Engineer: An exposed strand edge offers backbone hydrogen bonds, but a partner must also fit the greasy and charged side chains around it. That is the problem posed by this universal stress protein from Nitrososphaerota.

The target sequence is: MIQTRIKKILVPMDGSATSFKALAQAIEIARTCQATILGINAISFLPAEFMPSVVPYKIYQKKEAGKFMEKAKLKAAKKGILFKYMIVYGNPVDQVINTAKSKKFDLIVIGARGKGRIAEVFLGSVSNAILHKSQIPVMIVK

The starting minibinder, 71 residues long, is: SPKDTKKWLAKGLLRIPVPGKSPEEVDRIVDDVFAELPGPVHVIVILDGNEVTVYLGDEEGKTASVTVRIN

In silico complex, binder last:
């Protein structure tokens, strides 16, 4: 077997083409290593003074995240890979790092860019924060 | 050790996207880059088109990296 000890792969996803490129790479690794994948989307908000109604925003974002996570699940299933997902609220970097640690992931696979300029998960600052905070290897897919 | 575990994982990750290199060559490449930083390291593997980079950073901010082309 050419696999390492990679059994659990965490893939932050925001529905962008770049996040699905990262998923495709994670699926390739998972096939080789007989690993499973958890997709994670962290929904963040501006401070309350910039968002007059947070509840409709949360509902909309969760619905959109569900759509792309079901698409991701289908892509993984077509390759024989178990894909589960979670949609959480909070800071994307903190949620990714805390999930990787608490659920004992072996690898994070993340795209280099996220959705637009306001998607903080996939900006350069996110990559730097993950580099310095992660206790496990991170694969960045460009 | 935690560093040895990270080195083992980096070797495996390089073998997956770099099919044109022998396991022995991959092992040497990874061993050399890890040897540049003697203490604990953070590991990033960057896949960028036809290139894979293993990037290490220690707690003092020192870095080491190696880039391998995929055929």
């Amino acid at each position: 077997m050419i696999q390492t000890r990679i059994k659990k792969i965490l893939v932050p996803m925001d529905g962008s083409a770049t996040s699905f490129k990262a998923l495709a790479q994670a699926i390739e690794i998972a096939r080789t290593c007989q690993a499973t994948i958890l997709g994670i989307n962290a929904i963040s908000f501006l401070p309350a003074e910039f968002m007059p109604s947070v509840v409709p925003y949360k509902i909309y974002q969760k619905k959109e995240a569900g759509k792309f996570m079901e698409k991701a699940k289908l892509k993984a299933a077509k390759k024989g890979i178990l894909f589960k997902y979670m949609i959480v609220y909070g800071n994307p970097v903190d949620q990714v790092i805390n999930t990787a640690k608490s659920k004992k992931f072996d690898l994070i696979v993340i795209g280099a860019r996220g959705k637009g300029r306001i998607a903080e998960v996939f900006l350069g600052s996110v990559s730097n924060a993950i580099l310095h905070k992660s206790q496990i290897p991170v694969m960045i897919v460009k | 050790s935690p560093k040895d575990t990270k080195k083992w994982l980096a070797k495996g990750l390089l073998r997956i996207p770099v099919p044109g290199k022998s396991p022995e060559e991959v092992d040497r490449i990874v061993d050399d880059v890890f040897a540049e930083l003697p203490g604990p390291v953070h590991v990033i593997v960057i896949l960028d088109g036809n290139e894979v980079t293993v990037y290490l950073g220690d707690e003092e901010g020192k870095t080491a990296s190696v880039t391998v082309r995929i055929n």

How do they meet?

Analyst: The binder's first strand pairs with the target strand around Val138 and Ile140, while its first helix lies against target Arg5, Ile6 and Ile29. All structures and binding outcomes here are computed, not measured. Each mutant is built on and compared with the reference, the best design so far.

Engineer: Does p.Trp8Glu improve on the reference?

Analyst: No, predicted binding declines. Trp8, on the binder helix, rests against target Arg5. Glutamate might seem a natural partner for arginine, but the mutant has no reliable pose, suggesting that charge cannot substitute for the broad ring.

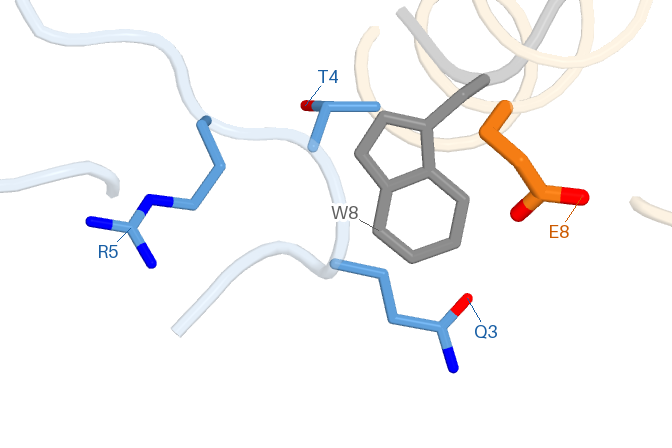
The p.Trp8Glu site, with the old side chain gray, the new one orange, and target Gln3, Thr4 and Arg5 blue. In every panel, a dashed line is a polar contact in that particular model; the description keeps to bonds found in a majority of the models.

Engineer: Would I regret ordering p.His42Pro?

Analyst: Probably; modelled binding gets worse. Binder His42 only grazes target His132 and Ser134, yet with proline the docking becomes uncertain. Proline restricts the backbone and lacks an amide hydrogen, which may distort the pairing strand.

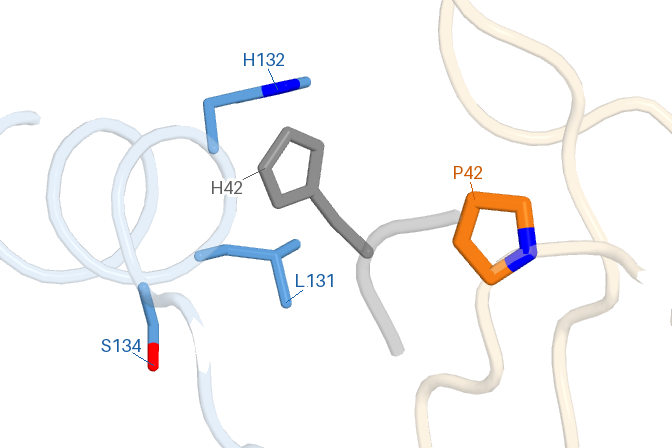
The p.His42Pro site beside target Leu131, His132 and Ser134.

Engineer: How would you describe the impact of p.Ile44Ala?

Analyst: Positive, by prediction, and this becomes the reference. On the binder strand, Ile44 touches target Leu131 and Ile140. Alanine keeps only Leu131, while binder Leu13 gains target Met139. A smaller side chain may let the binder settle more comfortably.

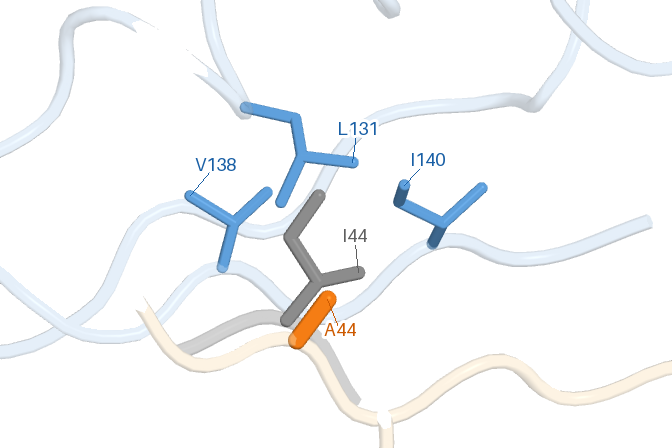
The p.Ile44Ala replacement with target Leu131, Val138 and Ile140.

Engineer: Does p.Ala44Met make the binder less sticky?

Analyst: Yes, it is predicted to be less sticky. Methionine reaches target Ile140 as well as Leu131, and contacts appear elsewhere with target Pro137 and Ile118, but binder Tyr55 loses Leu131. The added bulk may shift the binder into a poorer fit.

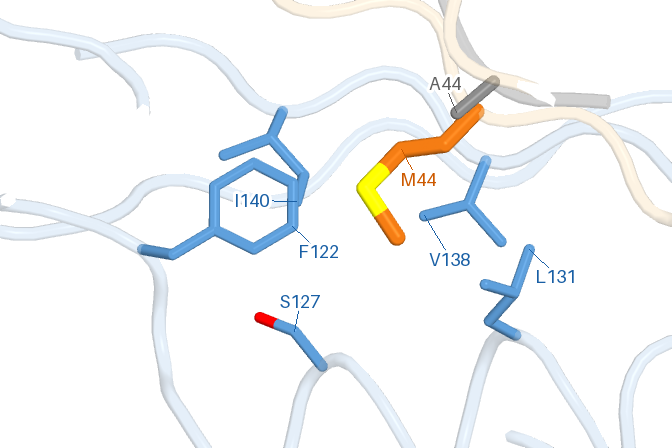
The p.Ala44Met site among target Phe122, Leu131, Val138 and Ile140.

Engineer: Compared with the reference, is p.Ile16Thr an improvement?

Analyst: No, computed binding falls. Ile16 on the binder helix leans on target Ile29, whereas threonine merely brushes Thr32. Binder His42 also loses its hydrogen bond to the backbone of target Ser134. The smaller, more polar residue probably covers the target helix less well.

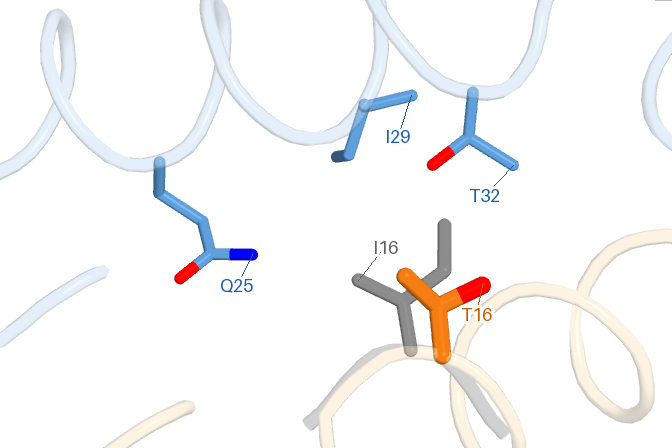
The p.Ile16Thr replacement near target Gln25, Ile29 and Thr32.

Engineer: Is p.Gly12Ile an order I'd regret?

Analyst: Not really; expected binding is about the same, and glycine stays. Gly12 in the binder helix has no lasting target contact, and isoleucine only skims target Ile6 and Cys33, perhaps burying too little surface to matter.

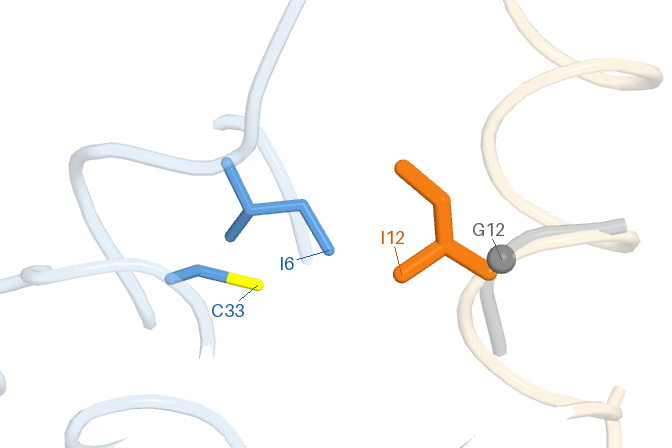
The p.Gly12Ile site with target Ile6 and Cys33.

Engineer: What effect does p.Thr5Ile have?

Analyst: A strongly negative one, in the prediction. Thr5 on the binder helix hardly meets target Arg5, and the mutant cannot be placed with confidence. That faint contact does not explain so large a loss.

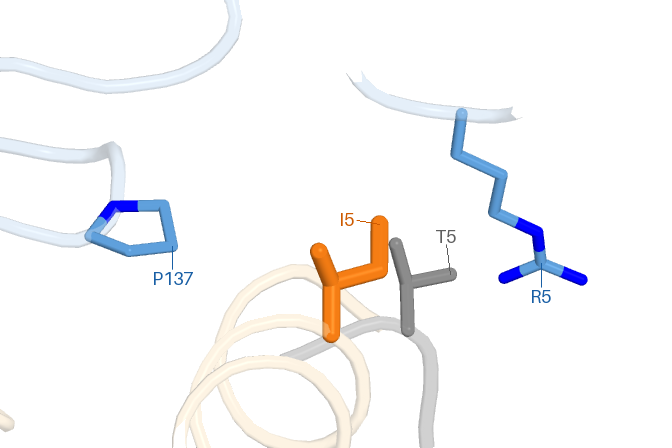
The p.Thr5Ile replacement beside target Arg5 and Pro137.

Engineer: With p.His42Lys, does the binder lose grip?

Analyst: Yes, its modelled grip weakens. In the reference, binder His42 lies against target His132 and hydrogen-bonds to the Ser134 backbone. Lysine bonds to the His132 backbone instead, and binder Tyr55 loses target Leu131. The compact ring seems to combine packing and hydrogen bonding better than a flexible chain.

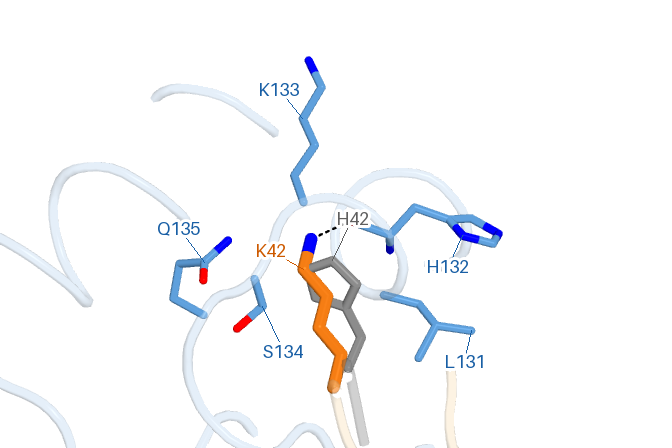
The p.His42Lys site along the target stretch from Leu131 to Gln135.

Engineer: Does p.Ala44Leu bind better than the reference?

Analyst: No, it is expected to bind worse. Leucine trades target Leu131 for Val138 and Ile140. Some contacts form elsewhere, but the losses include the salt bridge from binder Asp48 to target Lys142. Isoleucine, methionine and leucine all reach Ile140 and all trail alanine, which suggests limited room.

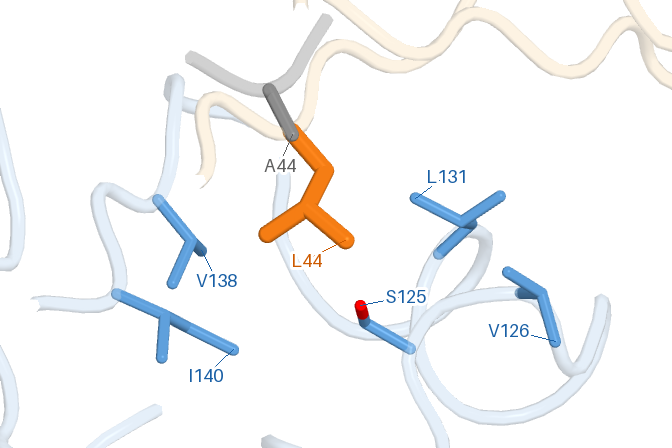
The p.Ala44Leu replacement among target Leu131, Val138 and Ile140.

Engineer: Would I be sorry to order p.Asp48Ser?

Analyst: Probably; predicted binding worsens. Serine on the binder strand still touches target Lys142 but cannot form aspartate's salt bridge, the likely cost. The hydrogen bond from binder His42 to target Ser134 also disappears.

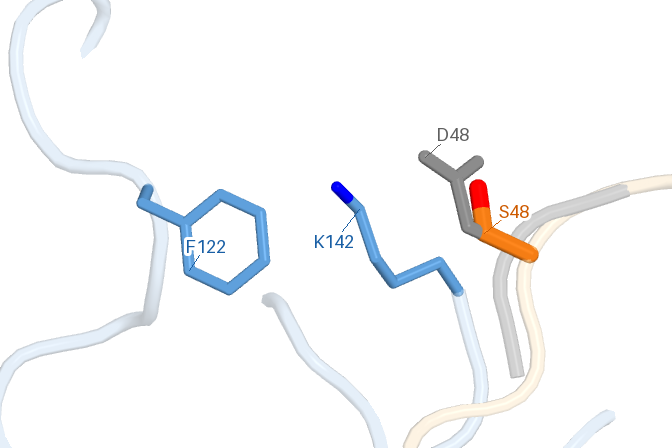
The p.Asp48Ser site with target Phe122 and Lys142.

Engineer: How does p.Val43Met affect binding?

Analyst: Very negatively, as computed. Binder Val43 pairs with target Val138 through the backbone, and methionine leaves no dependable pose. Valine's beta-branched shape favors strands, so it may support this pairing better than a long, flexible side chain.

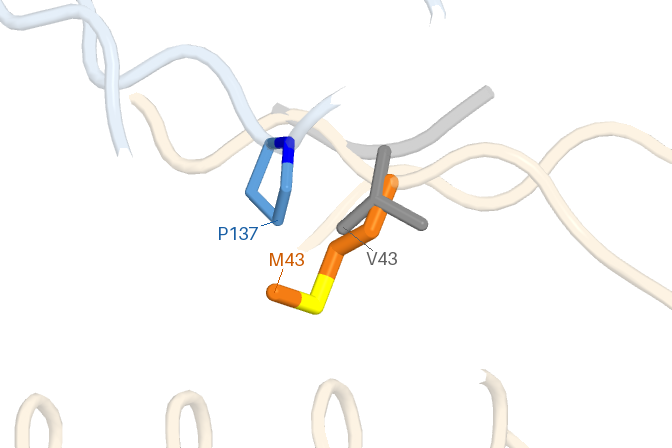
The p.Val43Met replacement next to target Pro137.

Engineer: Is the binder less sticky with p.Thr5Val?

Analyst: Yes, far less, according to the prediction. Threonine's light touch on target Arg5 gives way to an uncertain pose. Valine is nearly the same size but, like isoleucine, lacks the hydroxyl. That group may help the binder helix, though the contacts do not show how.

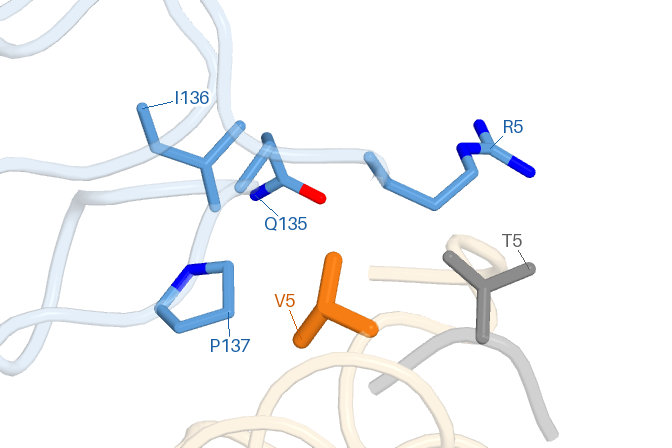
The p.Thr5Val mutant laid onto the reference pose, with target Arg5, Gln135, Ile136 and Pro137.

Engineer: Does binding improve with p.Leu9Asn?

Analyst: No, modelled binding drops sharply. Leu9 on the binder helix sits against target Ile6 and Pro137, and asparagine yields no convincing arrangement. Its amide would probably shed water without finding good hydrogen-bond partners on that nonpolar patch.

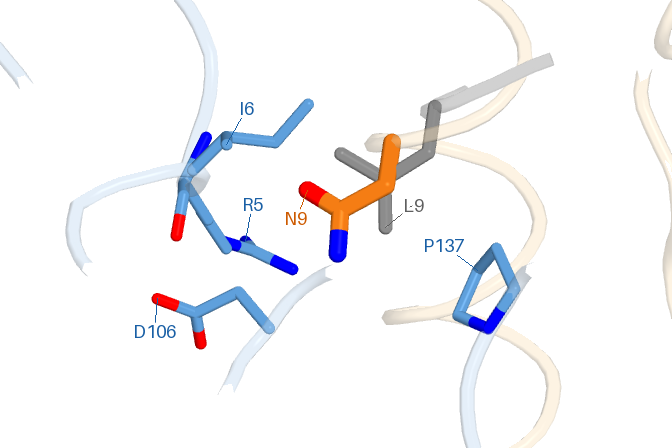
The p.Leu9Asn site among target Arg5, Ile6, Asp106 and Pro137.

Engineer: Would I regret choosing p.Asp48Gln?

Analyst: Probably; computed binding is weaker. Glutamine stays against target Lys142 but loses the salt bridge. With both a short and a long neutral residue falling behind aspartate, the negative charge appears to be what counts.

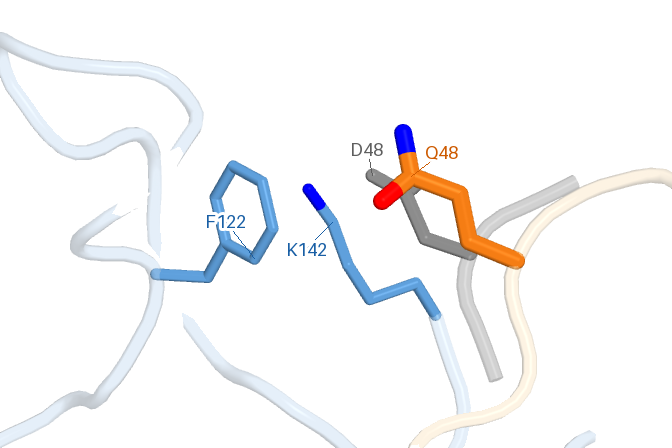
The p.Asp48Gln replacement near target Phe122 and Lys142.

Engineer: What is the impact of p.Pro17Leu?

Analyst: Strongly positive, by prediction, so it joins Ala44 in the reference. Binder Pro17 has no consistent target contact, while leucine reaches target Met139. Binder Lys6, Arg15 and Ile46 gain target Gln135, Ile2 and Lys142, respectively, as binder Leu9, His42 and Val45 lose Ile6, Ser134 and Met139. Leucine may both cover the greasy methionine and relieve proline's strain on the helix.

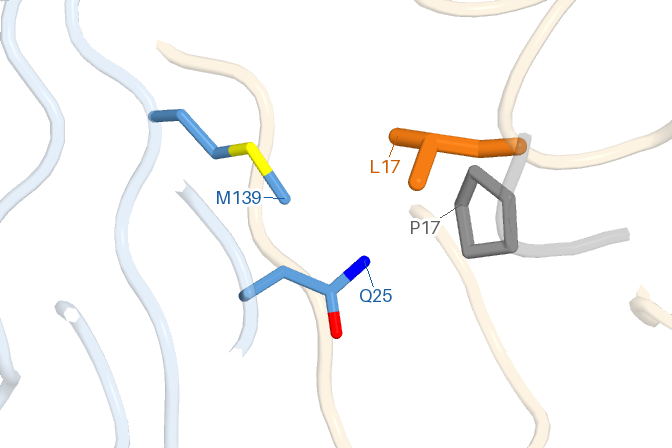
The p.Pro17Leu site with target Gln25 and Met139.

Engineer: Does p.Leu9Arg loosen the binder's hold?

Analyst: Yes, the expected hold is much weaker. Binder Leu9 now rests on target Pro137, and arginine gives no trustworthy pose despite target Asp106 nearby. As with asparagine, a polar group seems ill suited to this patch.

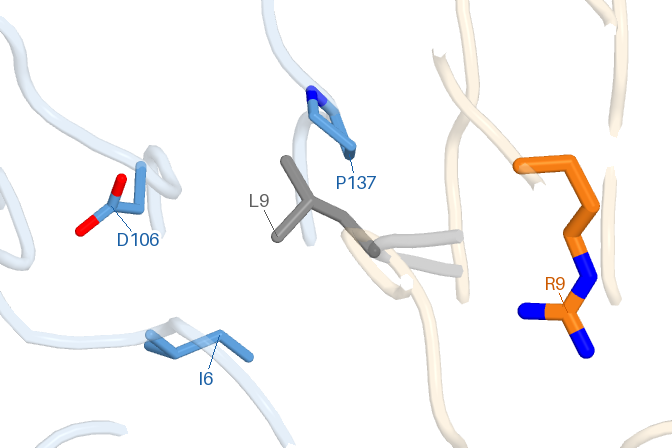
The p.Leu9Arg mutant laid onto the reference pose, with target Ile6, Asp106 and Pro137.

Engineer: Is p.Leu13Tyr better than the reference?

Analyst: No, predicted binding is far worse. Leu13 on the binder helix nestles among target Ile6, Ile29, Leu107 and Met139. The tyrosine mutant has no clear placement, plausibly because its rigid, hydroxyl-tipped ring is too long for that hydrophobic pocket.

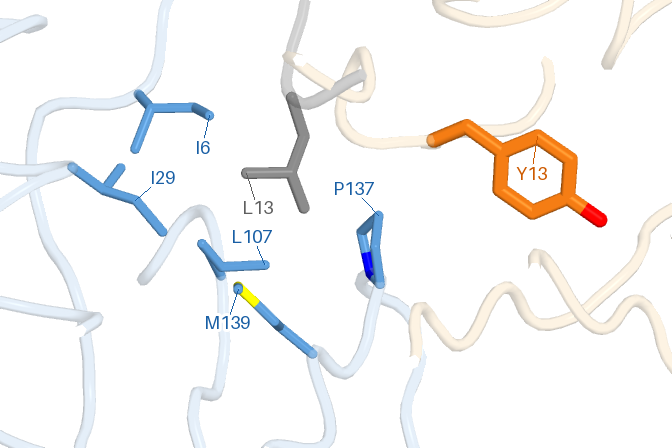
The p.Leu13Tyr mutant overlaid on the reference pose, with target Ile6, Ile29, Leu107 and Met139.

Engineer: Is p.Leu13Arg one I'd regret?

Analyst: Probably; modelled binding gets much worse. Leucine's fit in that same pocket gives way to unreliable docking. Arginine would bring a charge among nonpolar side chains, and together with tyrosine it suggests that larger, more polar residues do not fit here.

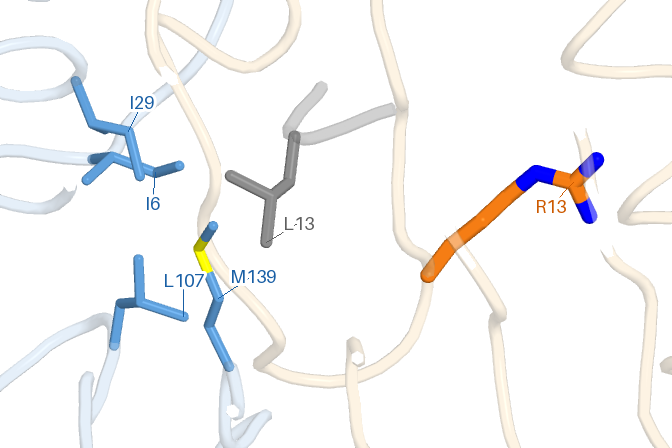
The p.Leu13Arg mutant overlaid on the reference pose, with target Ile6, Ile29, Leu107 and Met139.

Engineer: How would you describe the effect of p.Leu9Ile?

Analyst: Strongly positive, as computed, and it is carried forward. Where leucine touches only target Pro137, isoleucine also reaches Ile6 and Asp106, although binder Leu13 loses target Met139. Unlike asparagine and arginine it keeps the position hydrophobic, and branching nearer the backbone apparently matches this surface better.

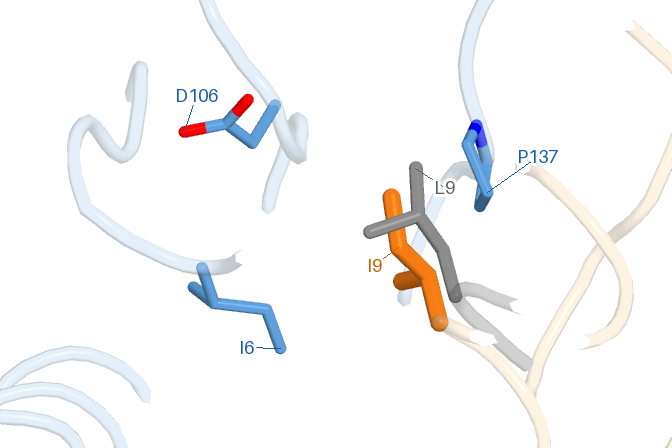
The p.Leu9Ile replacement beside target Ile6, Asp106 and Pro137.

Engineer: Which design ranks best overall?

Analyst: The one carrying p.Leu9Ile/p.Pro17Leu/p.Ile44Ala. It is predicted to bind far better than the start, with a confidently modelled interface.

Its sequence is: SPKDTKKWIAKGLLRILVPGKSPEEVDRIVDDVFAELPGPVHVAVILDGNEVTVYLGDEEGKTASVTVRIN

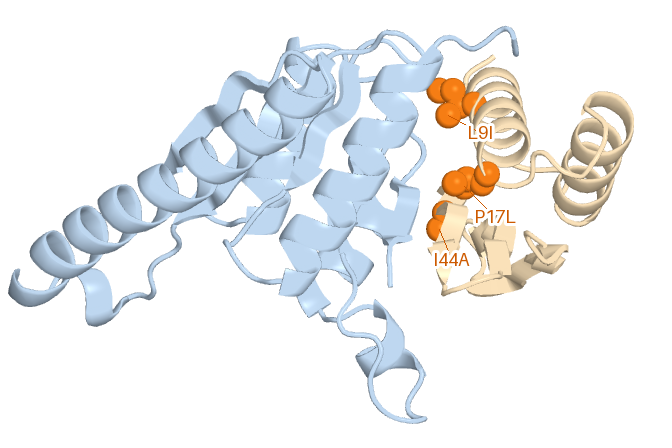
The whole final complex, with the target pale blue, the binder pale orange, and the side chains of p.Leu9Ile/p.Pro17Leu/p.Ile44Ala as orange spheres.

Engineer: So what does this target want from a binder?

Analyst: The predictions favor a paired strand beside a closely fitted hydrophobic helix. On the strand, binder Val43, Val45 and Leu47 make backbone hydrogen bonds with target Val138, Ile140 and Lys142. The preferred side chains are histidine at 42 against target His132, valine at 43, a small alanine at 44 against target Leu131, and a negative charge at 48 for target Lys142.

On the binder helix, they favor tryptophan at 8 against target Arg5, isoleucine at 9 by target Ile6 and Pro137, and leucine at 13 in the pocket of target Ile6, Ile29 and Leu107. Isoleucine at 16 covers the target helix, leucine at 17 covers target Met139, and threonine at 5 is worth keeping despite its scant contact.

They disfavor polar replacements at binder positions 8, 9, 13 and 16, proline at 17 or 42, and a neutral residue at 48. They also disfavor extra bulk at 43 or 44, even where it adds contacts.